# Antibody edits against a molybdopterin synthase sulfur carrier subunit

The target is the molybdopterin synthase sulfur carrier subunit from a Verrucomicrobiota bacterium, a small protein that carries sulfur for molybdenum cofactor synthesis. Its binding site poses a mixed chemical problem. Greasy residues (Leu52, Val57, Phe59, Met75, Val78) want to be buried, while acids (Glu6, Glu58, Glu61) and bases (Lys63, Arg67) sit close by and need polar or charged partners.

The binder is an antibody Fv. H: marks its heavy chain and L: its light chain; residues without a prefix belong to the target. Numbering runs sequentially along each chain. Structures and binding outcomes here are all computed from predicted interfaces; nothing has been measured.

Target sequence: MTVRAEFYSRLKEIVGASTLEIALPDKATVSDLIQQLLSEYPKLRDFQNSMLFGIGVEFVEKKHTLRDGNVIAIMPPVQGG

Starting design (VH and VL): VH: EVQLQQSGPELVQPGASVKISCKTSGYPFIELAIHWVKQSHGKSLEWIGGIIIILDRISYKQSFKDKATLTVDKSSSTAYMELNSLTSEDSAVYYCATRPFRYWGQGTLVTVSA VL: DILLTQSPAILSVSPGERVSFSCRASQSVGLDLHWFQQRINGSPRLLIEYADELRSGIPSRFSGSGSGTDFTLTINSVESEDIADYYCQQTDQLPFTFGSGTKLEIK

In the starting model, the heavy chain covers the greasy patch and the light chain faces mostly the charged rim. Each variant below is built on the best design so far and compared with it.

## 1. L:F96K

L:Phe96, in CDR-L3, packs against Glu58. The edit replaces its aromatic ring with a flexible, positively charged chain.

The variant is predicted to bind about as well as the starting design, which stays in place. L:Lys96 forms a salt bridge with Glu58, but L:Tyr50 loses its packing on Glu61 and L:Leu94 its packing on Val57. The new charge pair probably only offsets what is lost.

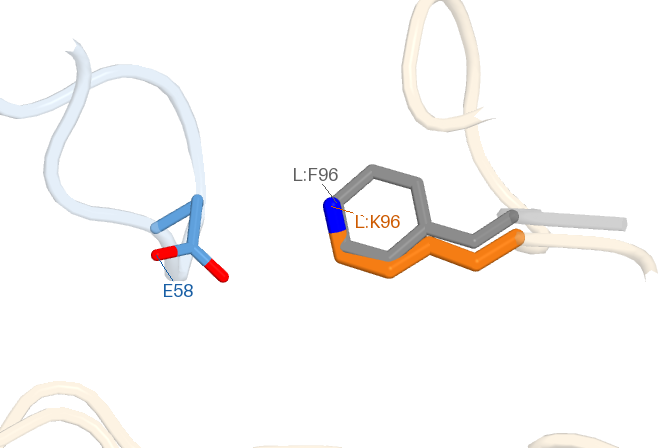
L:F96K beside target residue Glu58, with the old side chain in gray, the new one in orange and the target in blue. Throughout, dashed lines are the polar contacts of just the one model drawn; a bond that most other predictions lack is treated as absent in the text.

## 2. H:R99Q

H:Arg99, in CDR-H3, has no steady contact with the target. The edit swaps its positive charge for a shorter, neutral amide.

This variant is predicted to improve binding, and the edit is carried forward. H:Gln99 packs on Glu58 and Phe59, and its side chain hydrogen-bonds to the backbone of Phe59. A neutral polar group plausibly suits this mixed spot, where it can pack and hydrogen-bond at once.

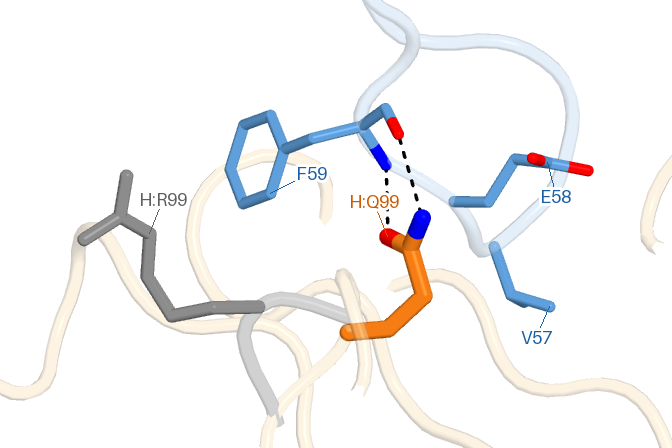
H:R99Q with target residues Val57, Glu58 and Phe59.

## 3. H:S59W and L:Q93E

Two edits come together. H:Ser59, in CDR-H2, packs on Val57 and becomes a large aromatic. L:Gln93, in CDR-L3, only grazes Arg67 and becomes an acid.

The pair is computed to be strongly unfavorable and is dropped. The model finds no trustworthy placement for either new residue, so there are no new contacts to read. Tryptophan's bulk may be too much beside Val57, but the two effects cannot be separated.

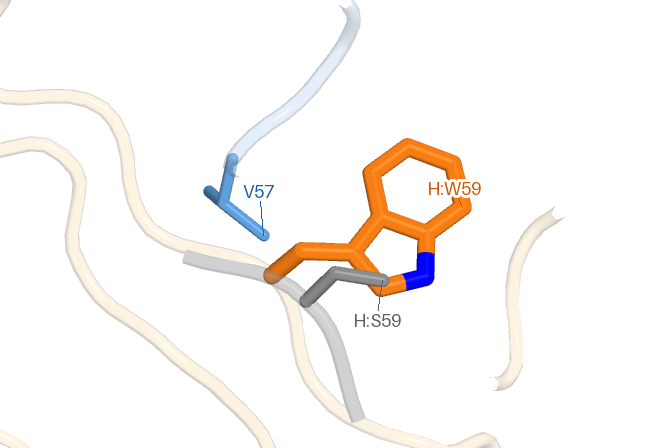
H:S59W with target residue Val57.

## 4. L:Q93R

L:Gln93 is edited again, this time alone. It still makes only slight contact with Arg67, and the edit gives it a positive charge.

By the score, the variant is neither superior nor inferior, so glutamine stays. L:Arg93 sits near Arg67, a like charge. That should be mildly repulsive, yet no clear predicted loss follows, perhaps because the original contact was so slight.

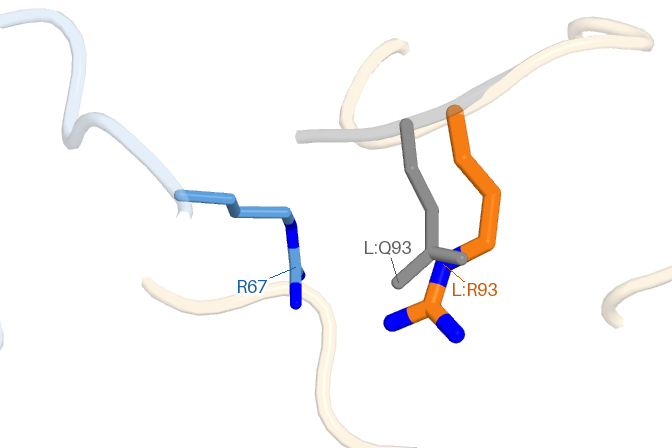
L:Q93R with target residue Arg67.

## 5. H:A33F and H:L55M

H:Ala33, in CDR-H1, packs on Phe59 and becomes a much larger aromatic. H:Leu55, in CDR-H2, packs on Tyr8, Ala73 and Met75 and becomes a more flexible greasy residue.

The variant is far inferior by the score, and neither edit is kept. Neither new side chain is placed with confidence. Phenylalanine may be too large for the space alanine fills, but the pairing leaves the cause open.

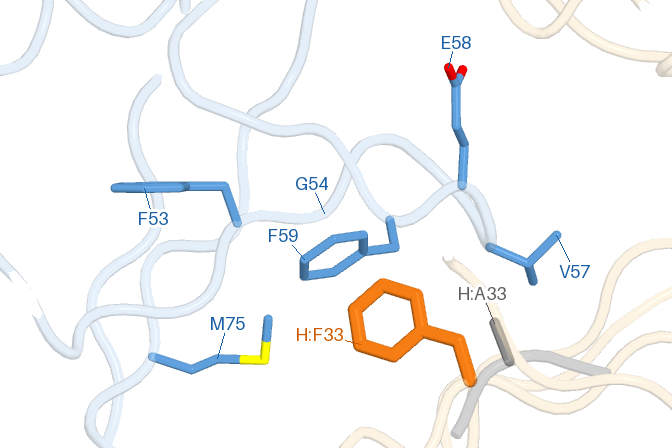
H:A33F with target residues Phe53, Gly54, Val57, Glu58, Phe59 and Met75.

## 6. H:I52V

H:Ile52, in CDR-H2, packs on Val57 and Phe59 in the greasy center. The edit trims one carbon from its side chain.

A large predicted loss follows, and isoleucine stays. The model gives no reliable position for H:Val52. Less greasy bulk may fill the site poorly, though so small a trim does not obviously explain so large a drop.

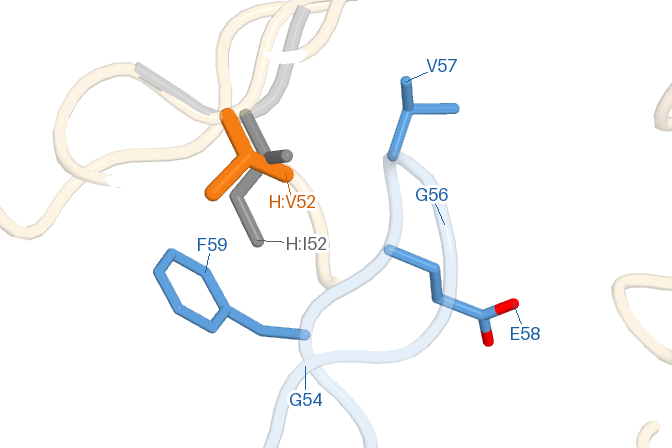
H:I52V with target residues Gly54, Gly56, Val57, Glu58 and Phe59.

## 7. L:D32N

L:Asp32, in CDR-L1, packs on His64 and hydrogen-bonds through its side chain to the backbone of Thr65. The edit keeps its size nearly unchanged but removes the negative charge.

The variant is predicted to improve binding by a large margin and becomes the best design so far. L:Asn32 keeps both contacts and adds packing on Thr65, while the backbone of L:Leu31 gains a hydrogen bond to Thr65. Elsewhere, H:Gln99 loses its contacts with Glu58 and Phe59. A neutral amide seems to suit this polar loop, but the contacts do not account for the size of the gain.

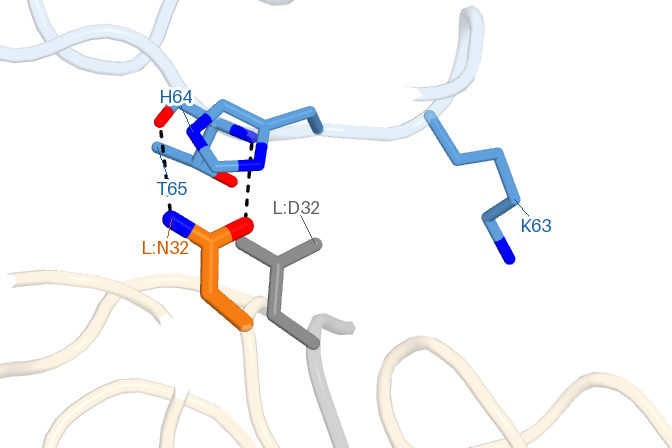
L:D32N with target residues Lys63, His64 and Thr65.

## 8. H:I52M

H:Ile52 is edited again; it packs on Val57, Glu58 and Phe59. Methionine is longer and more flexible, but still greasy.

The predicted change is negligible, so isoleucine remains. H:Met52 packs on the same three residues, which suggests that another greasy side chain of similar bulk can do this job.

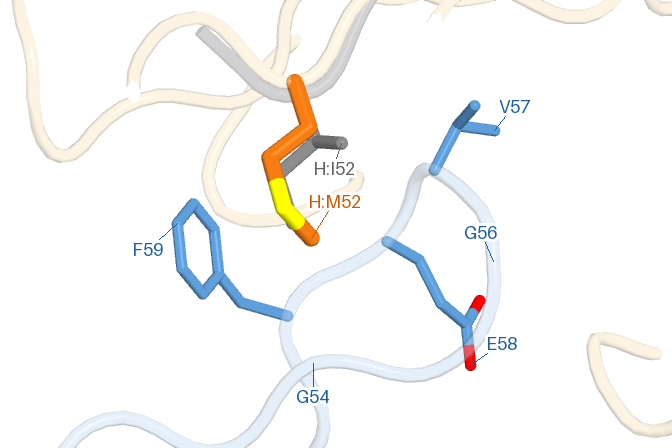
H:I52M with target residues Gly54, Gly56, Val57, Glu58 and Phe59.

## 9. H:P100Q and L:T91M

H:Pro100, in CDR-H3, lightly touches Glu58 and Phe59 and becomes a polar amide. L:Thr91, in CDR-L3, lightly touches Glu58 and His64 and becomes a longer, greasy residue.

Together the edits are computed to be favorable, and both are carried forward. H:Gln100 makes a hydrogen bond from its backbone to Glu58 and another from its side chain to the backbone of Phe59. L:Met91 packs on Glu58, and H:Gln99 packs on Phe59 again. Added polar contacts and reach probably help, but the share due to each edit is unknown.

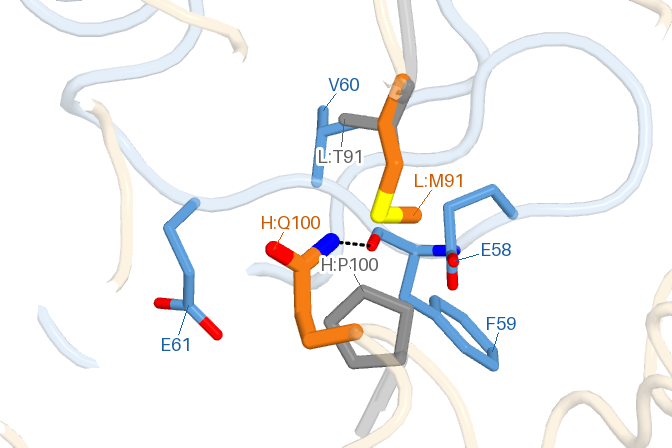
H:P100Q and L:T91M with target residues Glu58, Phe59, Val60 and Glu61.

## 10. H:I52L

H:Ile52 packs on Val57 and Phe59. Leucine has the same number of carbons in a different shape.

The score barely separates this variant from the best design so far, which is retained. H:Leu52 keeps both contacts, consistent with preserved greasy bulk.

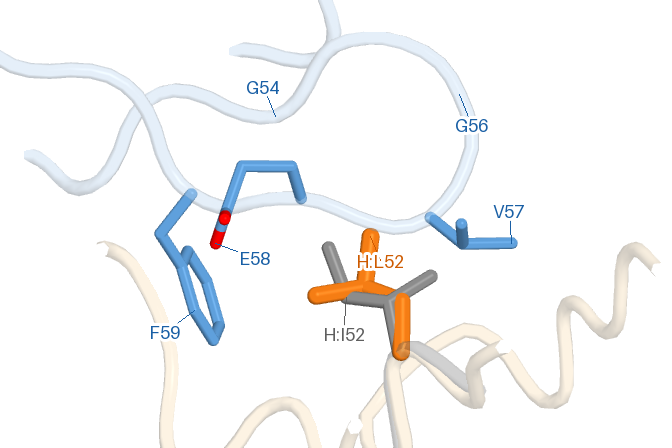
H:I52L with target residues Gly54, Gly56, Val57, Glu58 and Phe59.

## 11. H:Q100R and L:D92Y

H:Gln100 holds the two hydrogen bonds to Glu58 and Phe59 and becomes positively charged. L:Asp92, in CDR-L3, forms a salt bridge with Arg67 and becomes a neutral aromatic.

The pair is predicted to leave binding about level, and neither edit is adopted. H:Arg100 keeps both hydrogen bonds and adds a salt bridge with Glu61, while L:Tyr92 merely packs on Arg67. One charge pair gained and one lost may balance out, though the separate effects are unknown.

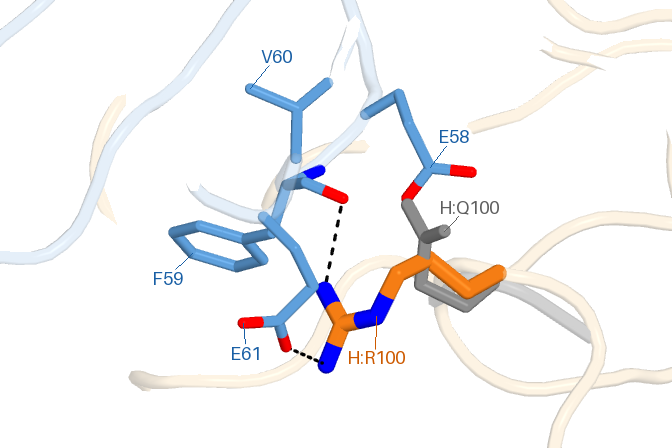
H:Q100R with target residues Glu58, Phe59, Val60 and Glu61.

## 12. L:Y50A

L:Tyr50, in CDR-L2, packs on Glu61, Lys63 and His64, and its side chain hydrogen-bonds to the backbone of Glu61. The edit cuts it back to a single methyl group.

The variant is predicted to impair binding, so tyrosine stays. L:Ala50 has no steady contact with the target. The likely reason is the loss of both the ring's packing surface and its hydroxyl.

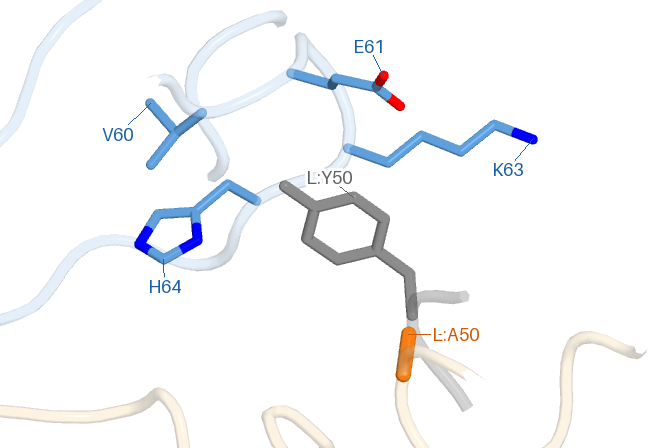
L:Y50A with target residues Val60, Glu61, Lys63 and His64.

## 13. L:Q27T

L:Gln27, in CDR-L1, makes only marginal contact with Arg67. Threonine is shorter and still polar.

No meaningful difference is predicted, and glutamine is kept. L:Thr27 has no steady contact, while L:Gln93 now packs on Arg67. Little was at stake here, which fits the flat result.

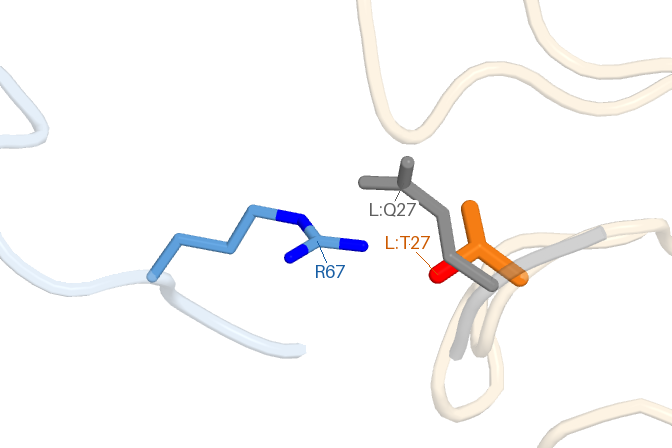
L:Q27T with target residue Arg67.

## 14. H:I52P

H:Ile52 packs on Val57 and Phe59. Proline is smaller and stiffens the backbone.

The variant is inferior by the score, and isoleucine stays. H:Pro52 still packs on both residues, so its own contacts do not explain the predicted loss. Reduced bulk or the rigid ring may contribute.

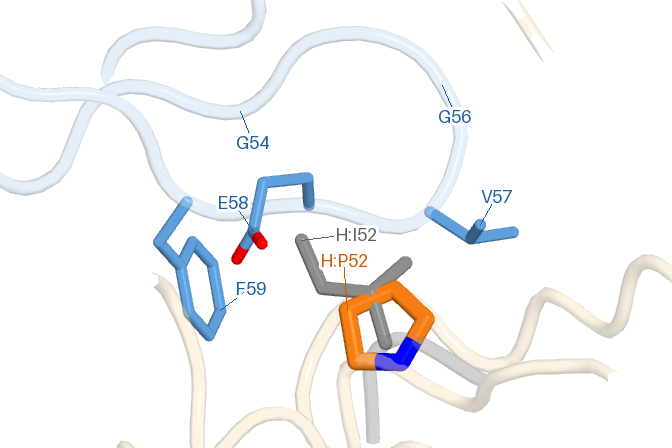
H:I52P with target residues Gly54, Gly56, Val57, Glu58 and Phe59.

## 15. L:E53D

L:Glu53, in CDR-L2, packs on Lys63. Aspartate keeps the negative charge on a shorter chain.

The variant is computed to be on a par with the best design so far, so glutamate stays. L:Asp53 packs on Lys63 and forms a salt bridge with it. The preserved charge probably explains why the swap is tolerated, but the added salt bridge brings no clear predicted gain.

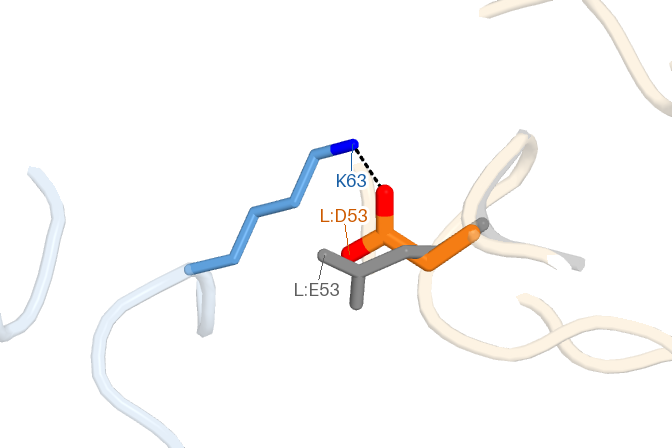
L:E53D with target residue Lys63.

## The final design

The overall best is the variant from section 9. It carries H:R99Q, H:P100Q, L:T91M and L:D32N, and is predicted to bind far better than the starting design.

Final design (VH and VL): VH: EVQLQQSGPELVQPGASVKISCKTSGYPFIELAIHWVKQSHGKSLEWIGGIIIILDRISYKQSFKDKATLTVDKSSSTAYMELNSLTSEDSAVYYCATQQFRYWGQGTLVTVSA VL: DILLTQSPAILSVSPGERVSFSCRASQSVGLNLHWFQQRINGSPRLLIEYADELRSGIPSRFSGSGSGTDFTLTINSVESEDIADYYCQQMDQLPFTFGSGTKLEIK

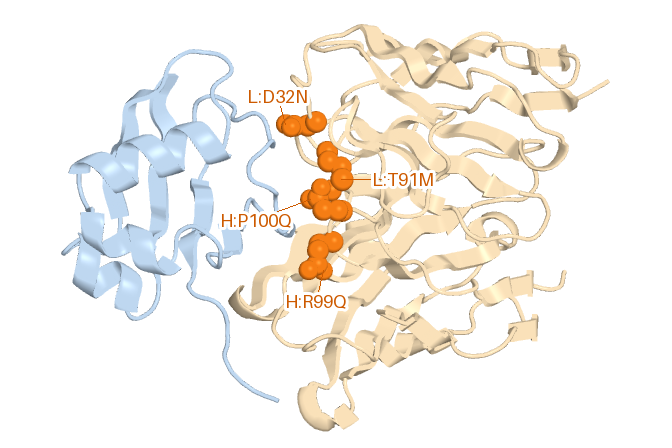
The whole final complex, with the target in pale blue, the binder in pale orange and the side chains that differ from the start as orange spheres.

## What this target wants from a binder

The predictions favor a greasy heavy-chain center with a polar surround. At H:52, facing Val57 and Phe59, isoleucine, leucine and methionine score alike, while valine and proline score lower; keep a greasy side chain of fuller size. H:Ile54 and H:Leu55 extend this packing. Be wary of large aromatics at H:33 and H:59, though both were tried only alongside another edit.

Near Glu58 and Phe59, neutral amides at H:99 and H:100 look suitable, with the benefit at H:100 shared with L:T91M. At L:32, asparagine is preferred over aspartate by a wide margin that the contacts only partly explain. L:50 favors tyrosine over alanine.

Around the rim, charge matching is sensible but not always rewarded. H:Arg57 pairs with Glu6, H:Arg102 with Glu61, and an acid at L:53 suits Lys63. Yet new salt bridges at L:96 and L:53 bring no clear predicted gain, and L:27 tolerates change. Keep the greasy center filled before adding charges at the edge.